User: Which surface does this nanobody cover on its target, a bacterial XRE family transcriptional regulator?

Target: MTVMERFSIMLGMHSNREIIRTWGRQQLATDLGVPKERVRGWERWDSLPASYWRELLNKAPERNIDISGDLLIDIAARD

Starting nanobody: QVQLVESGGGLVQAGGSLRLSCAASGSIFDDSFMGWYRQAPGKQRELVAAILIDGLEFYADSVKGRFTISRDNAKNTVYLQMNSLKPGDTAVYYCNLNQQEGFRRIRYWGQGTQVTVSS

Predicted starting complex, target first:
């Protein structure tokens, strides 16, 4: 992890894995209506499927989690 | 596999309009989004707009209110209506499809289409 990546994490979420960890696996599973094991898989593979993004963005303010569509797309498009 | 076919680029005067099209053939998953990126000479490729299969739309701040993304799911085709064009919109525009097969991320890019806005 580079110094700039560390600063990005300190200022906000930088990866799908960080979003999941900030949300909490159990809480995210409950909020999206999926098994916790699926969320664990998402965390392991640094993935957050686009079919869940609408619900994620709707619920994020309720959890005081600062994510946006731009962030989700940027993470998904990154190599 | 997915193939992306772009059309609609060209030369236009400032204040004018263009409509880009991108037709995707092949298997498109629910865990996908399509969109448009652009790259001007000497600059990094940047997101312009994206749309999910359920119709959720995203726009870069620089194009909000001027550009509209839409999709026709029956044709797997995405459109970018570009209005009130400015010289700063001059770039190669690339259609993009991002999807997941299981946990594997798969990206497809079109060949790019030139948009040139003269002052």

Reply: It covers a mostly helical face, with the target's Trp53, Ile73 and Ala76 forming a nonpolar patch. The site also takes in the target's Trp42 and Trp45, the stretch from Pro49 to Arg54, and the tail ending at Asp79. Numbering is sequential along each chain, with no antibody scheme. All structures and binding effects here are computed predictions, not measurements.

User: What does D31Y+G55Q do to the binder?

Reply: Asp31 in CDR1 rests against target Pro49 and hydrogen-bonds to Ser51, while Gly55 in CDR2 only grazes target Arg54. Predicted binding is greatly reduced. No reliable pose emerges; losing the aspartate's bonds may be responsible, but this candidate cannot separate the changes.

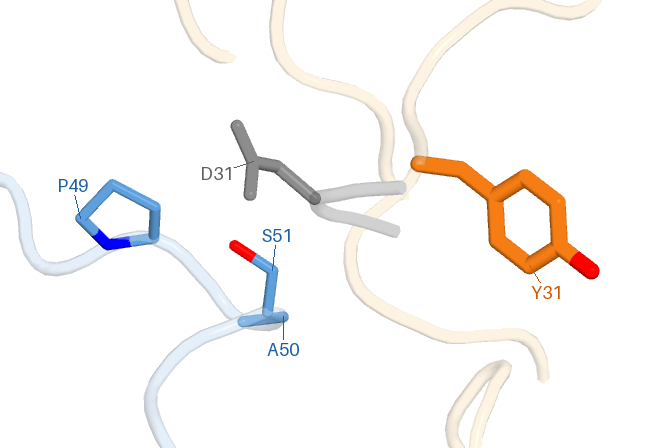
D31Y laid onto the reference pose, with the old side chain gray, the new one orange, and target Pro49, Ala50 and Ser51 blue. In every panel, a dashed line is a polar contact in that particular model; the description keeps to bonds found in a majority of the models.

User: And L52S+F58W, in CDR2?

Reply: Leu52 lies against target Ala50 and Trp53, and Phe58 against target Leu57, Gly69 and Ile73. The pair is computed to be unfavorable. Serine keeps only Trp53, and tryptophan meets target Asp70 and Ile73. The binder's Phe33 and Leu47 both lose Ile73, suggesting disturbed packing that new contacts elsewhere do not repay.

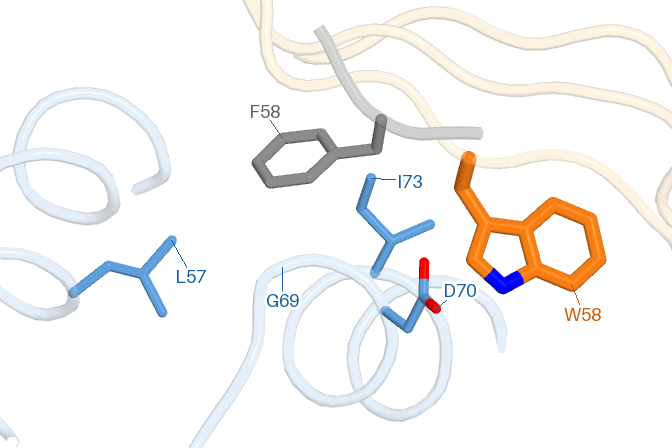
F58W beside target Leu57, Gly69, Asp70 and Ile73.

User: What about L52W alone?

Reply: This replaces the leucine on target Ala50 and Trp53 with a double ring. Predicted binding is sharply reduced, and the nanobody cannot be placed with confidence. The space is probably too tight for tryptophan.

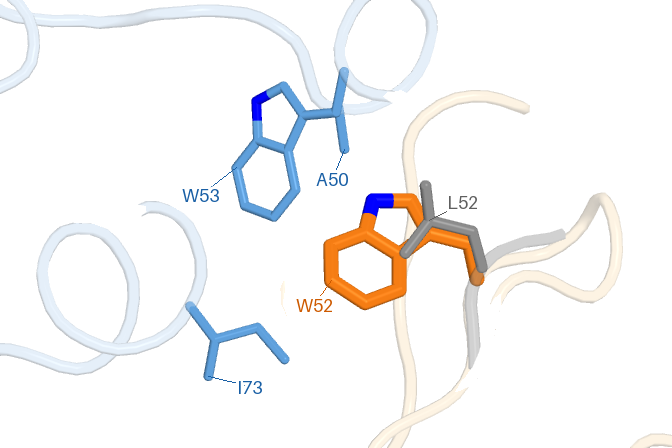
L52W beside target Ala50, Trp53 and Ile73.

User: How does N98S+Q100W fare?

Reply: In CDR3, Asn98 only brushes target Ala76 and Ala77, and Gln100 hardly reaches target Ser47, Leu48 and Pro49. Predicted binding is improved, and this candidate becomes the reference.

Trp100 hydrogen-bonds to target Ser47 and settles against Leu48, Pro49, Ala50, Trp53 and Ala76, while the binder's Ser98 stays marginal. The indole plausibly fills an underused nonpolar hollow while offering a polar NH, though neither change is tested alone.

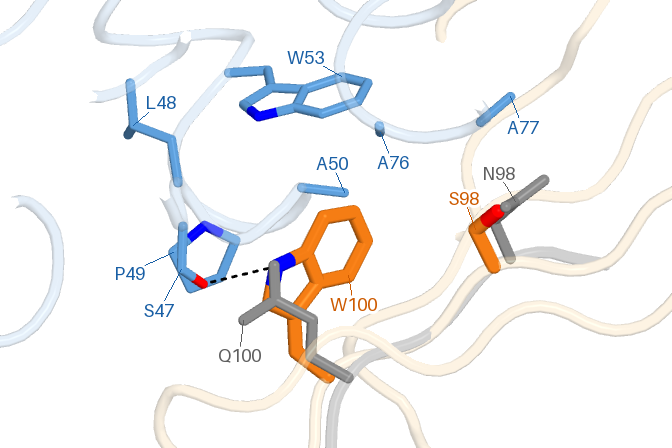
N98S+Q100W with target Ser47 through Ala50, Trp53, Ala76 and Ala77.

User: What happens with F33S?

Reply: Phe33 in CDR1 sits on target Trp53, Ile73 and Ala76. The change is computed to be strongly unfavorable. There is no dependable pose, presumably because a small hydroxyl side chain cannot cover that hydrophobic patch.

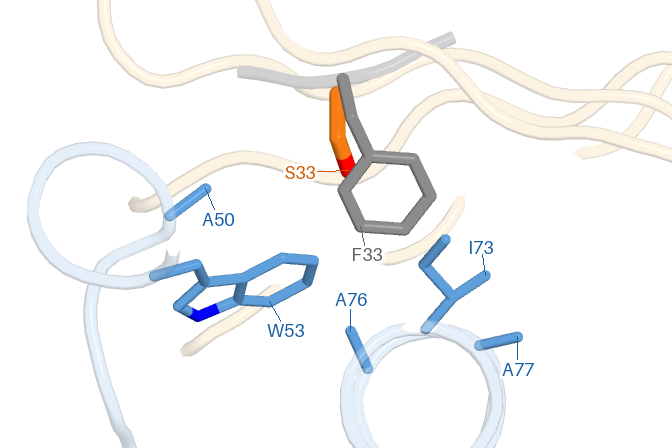
F33S near target Trp53, Ile73 and Ala76.

User: And L52Y+D54S?

Reply: Leu52 touches target Ala50 and Trp53, and the binder's Asp54 forms a salt bridge with target Arg54. Predicted binding is greatly reduced. Tyrosine keeps the leucine's partners and serine hydrogen-bonds to Arg54, but binder Asp31 loses target Pro49 and Ser51. The larger ring may displace CDR1, and the missing charge may add to the cost.

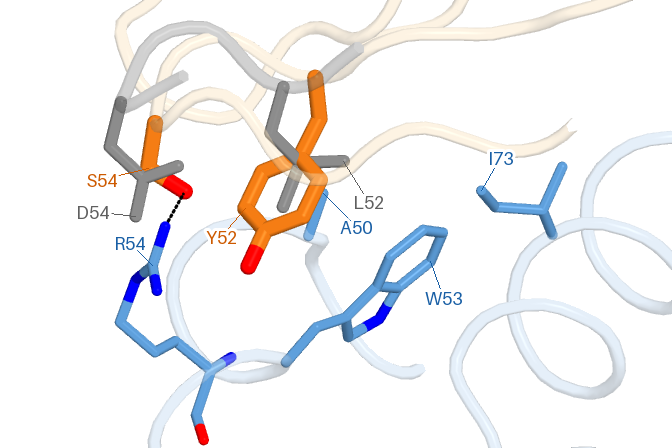
L52Y+D54S with target Ala50, Trp53 and Arg54.

User: What about F103I+R107Q, in CDR3?

Reply: Phe103 nestles against target Arg38, Gly41, Trp42 and Trp45. Arg107 touches target Ala77, bonds to the Arg78 backbone and pairs with Asp79. This candidate is computed to be unfavorable. Isoleucine keeps a backbone bond to target Ser47 but packs only against Trp45, and glutamine trades the salt bridge for hydrogen bonds. Lost aromatic packing is a plausible cause, though not isolated here.

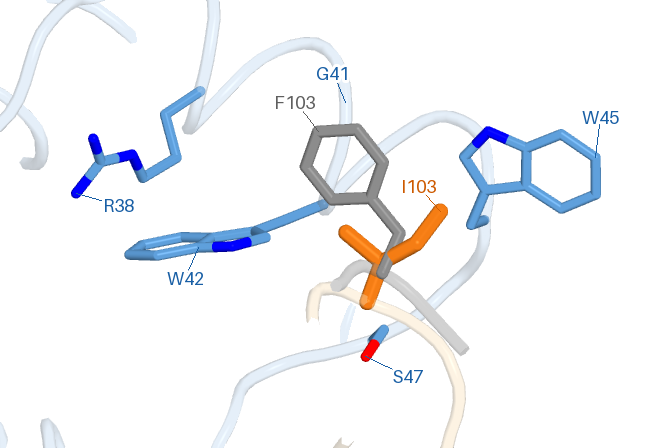
F103I beside target Arg38, Gly41, Trp42 and Trp45.

User: What does N96K do?

Reply: Asn96, at the base of CDR3, has no lasting contact with the target. Predicted binding is reduced. Lysine gains a hydrogen bond to the backbone of target Ala77, so the contacts do not explain the result.

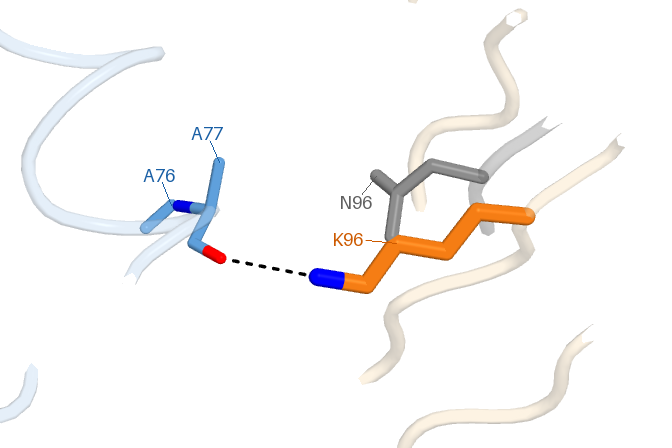
N96K near target Ala76 and Ala77.

User: And F58T?

Reply: Phe58 spans target Leu57, Gly69 and Ile73. Threonine there is computed to be unfavorable. It adds hydrogen bonds to target Asp70 but loses Leu57. Polar bonds must compete with water, and probably make a poor trade for the ring's nonpolar coverage.

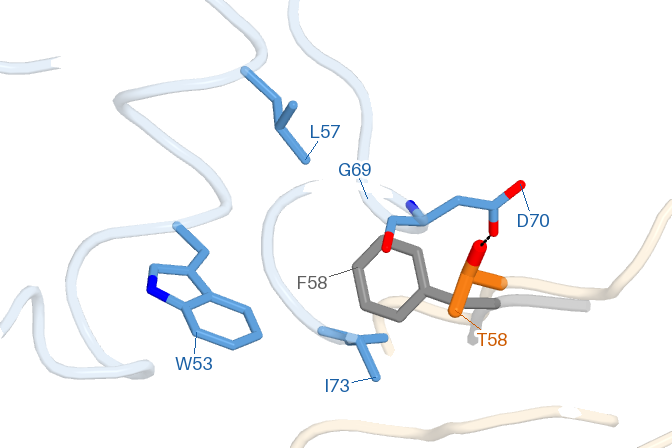
F58T with target Leu57, Gly69, Asp70 and Ile73.

User: How about R107Y?

Reply: Arg107 runs along the target's tail from Ala77 to Asp79. Predicted binding is strongly reduced, with no trustworthy pose. A rigid ring may be unable to follow a tail that offers mainly backbone groups and a negative charge.

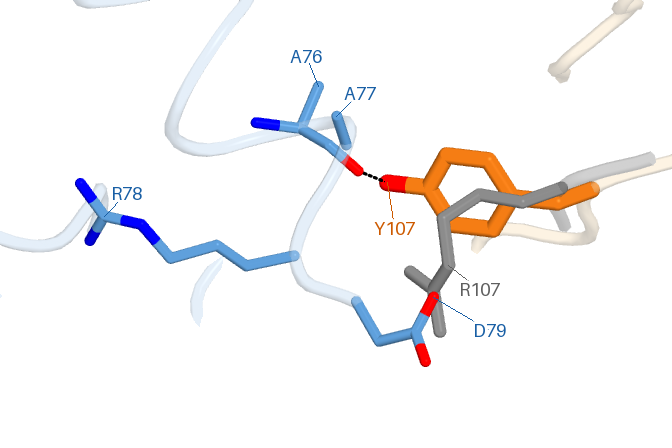
R107Y beside target Ala76 through Asp79.

User: What comes of L52G+D54E?

Reply: Leu52 covers target Ala50 and Trp53, and Asp54 pairs with target Arg54. The combination is computed to be highly unfavorable. Glutamate preserves the salt bridge, but glycine makes no steady contact, and binder Asp31 again loses target Pro49 and Ser51. Removing the leucine seems the likelier cause, as it may also support CDR1.

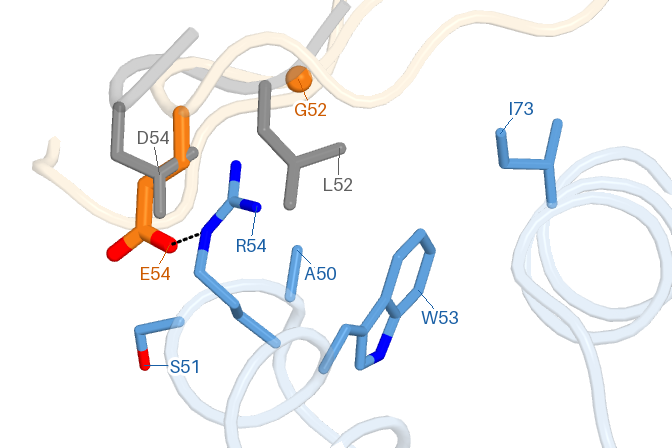
L52G+D54E with target Ala50, Ser51, Trp53 and Arg54.

User: And D31Y by itself?

Reply: In the reference, Asp31 touches target Pro49 and hydrogen-bonds to the Ala50 and Ser51 backbone and the Ser51 side chain. Predicted binding is greatly reduced, and no reliable pose is found. This change therefore needs no help from G55Q to do harm. Those target residues begin a helix, where free backbone NH groups likely suit a compact carboxylate.

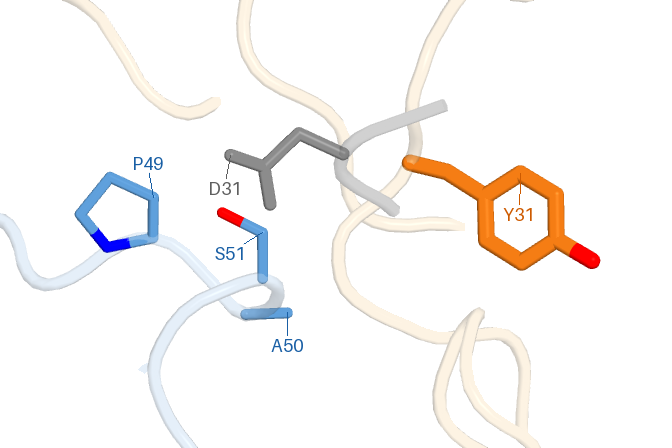
D31Y laid onto the reference pose, near target Pro49, Ala50 and Ser51.

User: What about F33N+R105E?

Reply: Phe33 covers target Trp53, Ile73 and Ala76, while Arg105 in CDR3 bonds to the backbone of target Ile75, Ala76 and Arg78. The pair is computed to be very unfavorable, leaving the pose uncertain. Asparagine, like serine earlier, removes the ring, and glutamate cannot donate bonds to backbone carbonyls. Either could be responsible.

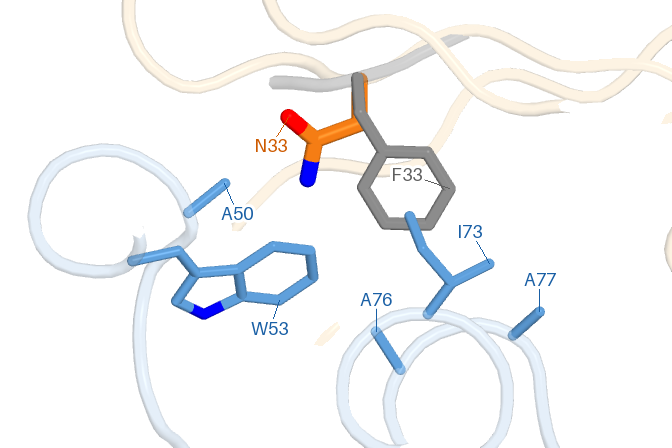
F33N laid onto the reference pose, near target Trp53, Ile73 and Ala76.

User: How does F58Y compare with the reference?

Reply: It adds a hydroxyl to the ring lying on target Leu57, Gly69 and Ile73. Predicted binding is reduced. Tyrosine loses Leu57, as threonine and tryptophan do at this position, which suggests that phenylalanine fits this nonpolar spot most closely.

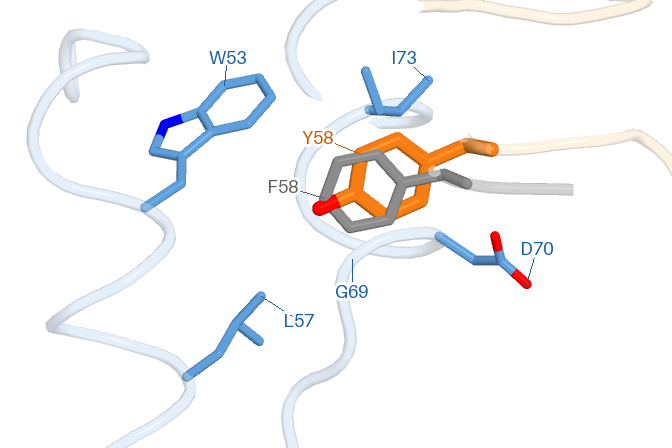
F58Y beside target Leu57, Gly69 and Ile73.

User: And D31I+L52F?

Reply: Asp31 bonds to target Ala50 and Ser51, and Leu52 leans on target Ala50 and Trp53. Together the changes are computed to be strongly unfavorable, with no settled pose. Isoleucine's side chain cannot hydrogen-bond and phenylalanine may crowd its site, but their shares are unknown.

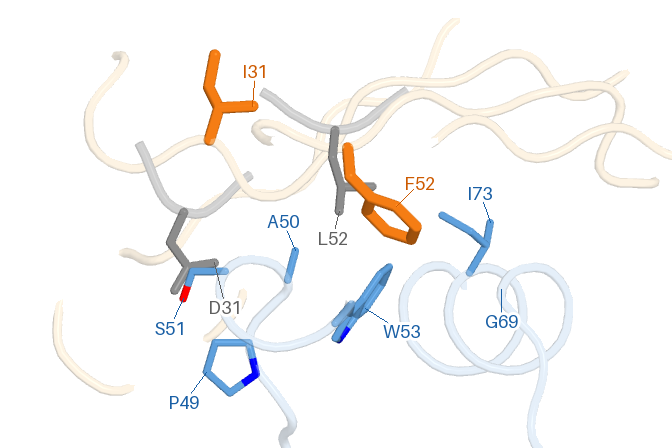
D31I+L52F laid onto the reference pose, near target Pro49, Ala50, Ser51 and Trp53.

User: What does S32N+D54E do?

Reply: Ser32 in CDR1 skims target Ala50, and Asp54 has its salt bridge to target Arg54. This candidate is computed to be favorable and becomes the reference, carrying N98S+Q100W along.

Asn32 still only skims Ala50, and Glu54 scarcely reaches Arg54, so the local contacts do not explain the gain. In the binder's framework, Tyr37 gains a hydrogen bond to target Asp74 and Trp109 meets target Ala77, hinting at a small shift in seating. Neither change can take the credit alone.

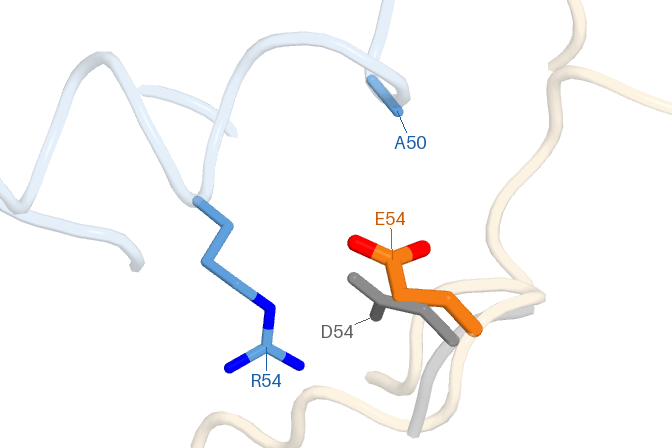
D54E with target Ala50 and Arg54.

User: What about F103G?

Reply: Phe103 lies among target Arg38, Gly41, Trp42 and Trp45. With glycine, predicted binding is reduced. The backbone bond to target Ser47 survives but all that packing goes, so the ring itself appears to contribute.

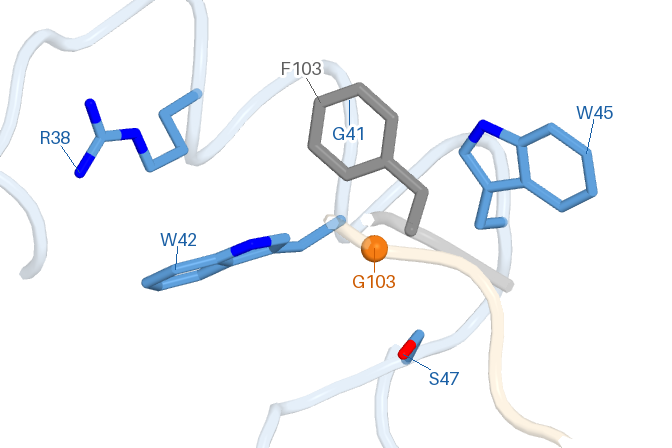
F103G near target Arg38, Gly41, Trp42, Trp45 and Ser47.

User: And N96K on this reference?

Reply: Asn96 now lightly touches target Ala77. Predicted binding is greatly reduced. Lysine presses against Ala77, while the binder's Tyr37, Leu47 and Trp109 lose target Asp74, Asp70 and Ala77, respectively. A long, charged side chain may be hard to accommodate in either reference, with more framework contacts to disturb in this one.

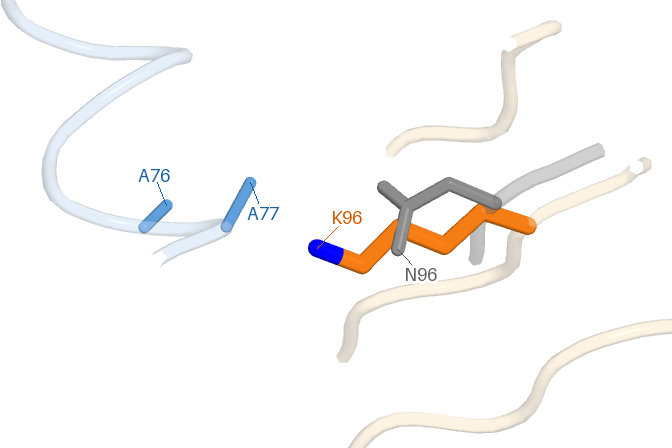
N96K beside target Ala76 and Ala77.

User: What happens with R107N?

Reply: Here Arg107 lies along target Ala77, Arg78 and Asp79, bonding to the Arg78 backbone. Predicted binding is improved, making this the reference. Asparagine hydrogen-bonds to the backbone of target Ala76, Ala77 and Arg78, and also to Asp79. A short amide seems to match the tail better than arginine or tyrosine. Glutamine appears only alongside F103I, so its own effect is unknown.

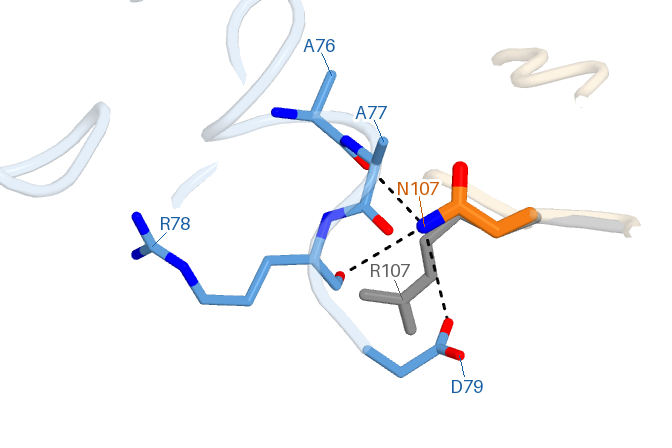
R107N with target Ala76 through Asp79.

User: Which design comes out best overall?

Reply: The one carrying S32N+D54E+N98S+Q100W+R107N. Its predicted binding is greatly improved over the start, and its interface is modelled confidently, with binder Glu54 forming a salt bridge to target Arg54.

Its sequence: QVQLVESGGGLVQAGGSLRLSCAASGSIFDDNFMGWYRQAPGKQRELVAAILIEGLEFYADSVKGRFTISRDNAKNTVYLQMNSLKPGDTAVYYCNLSQWEGFRRINYWGQGTQVTVSS

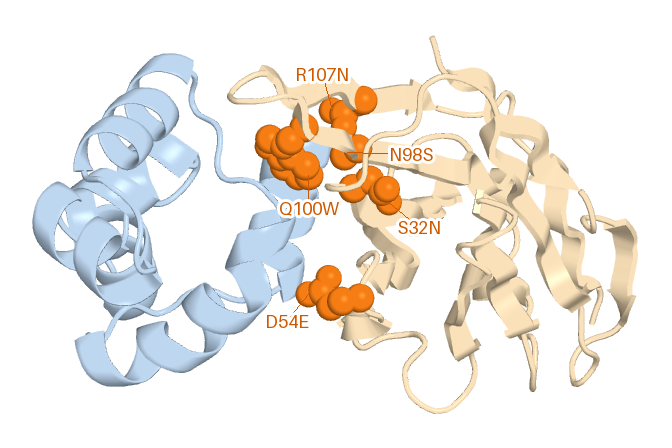
The whole final complex, with the target pale blue, the binder pale orange, and side chains that differ from the start as orange spheres.

User: What does this target want from a binder?

Reply: The predictions favor closely fitted nonpolar cover over target Trp53 and Ile73, supplied by the binder's Phe33, Leu52, Phe58 and Trp100, the last introduced together with Ser98. They also favor a ring at binder position 103, against target Trp42 and Trp45.

Around that core, they favor specific polar partners: Asp31 for the helix start at target Ala50 and Ser51, an acidic residue at 54 facing target Arg54, and Asn107, alongside Arg105, for the target's tail.

They disfavor shrinking or enlarging the binder's Leu52, replacing its interface phenylalanines, tyrosine at 31 or 107, and lysine at 96. An added hydrogen bond does not by itself improve predicted binding, especially where it costs existing packing.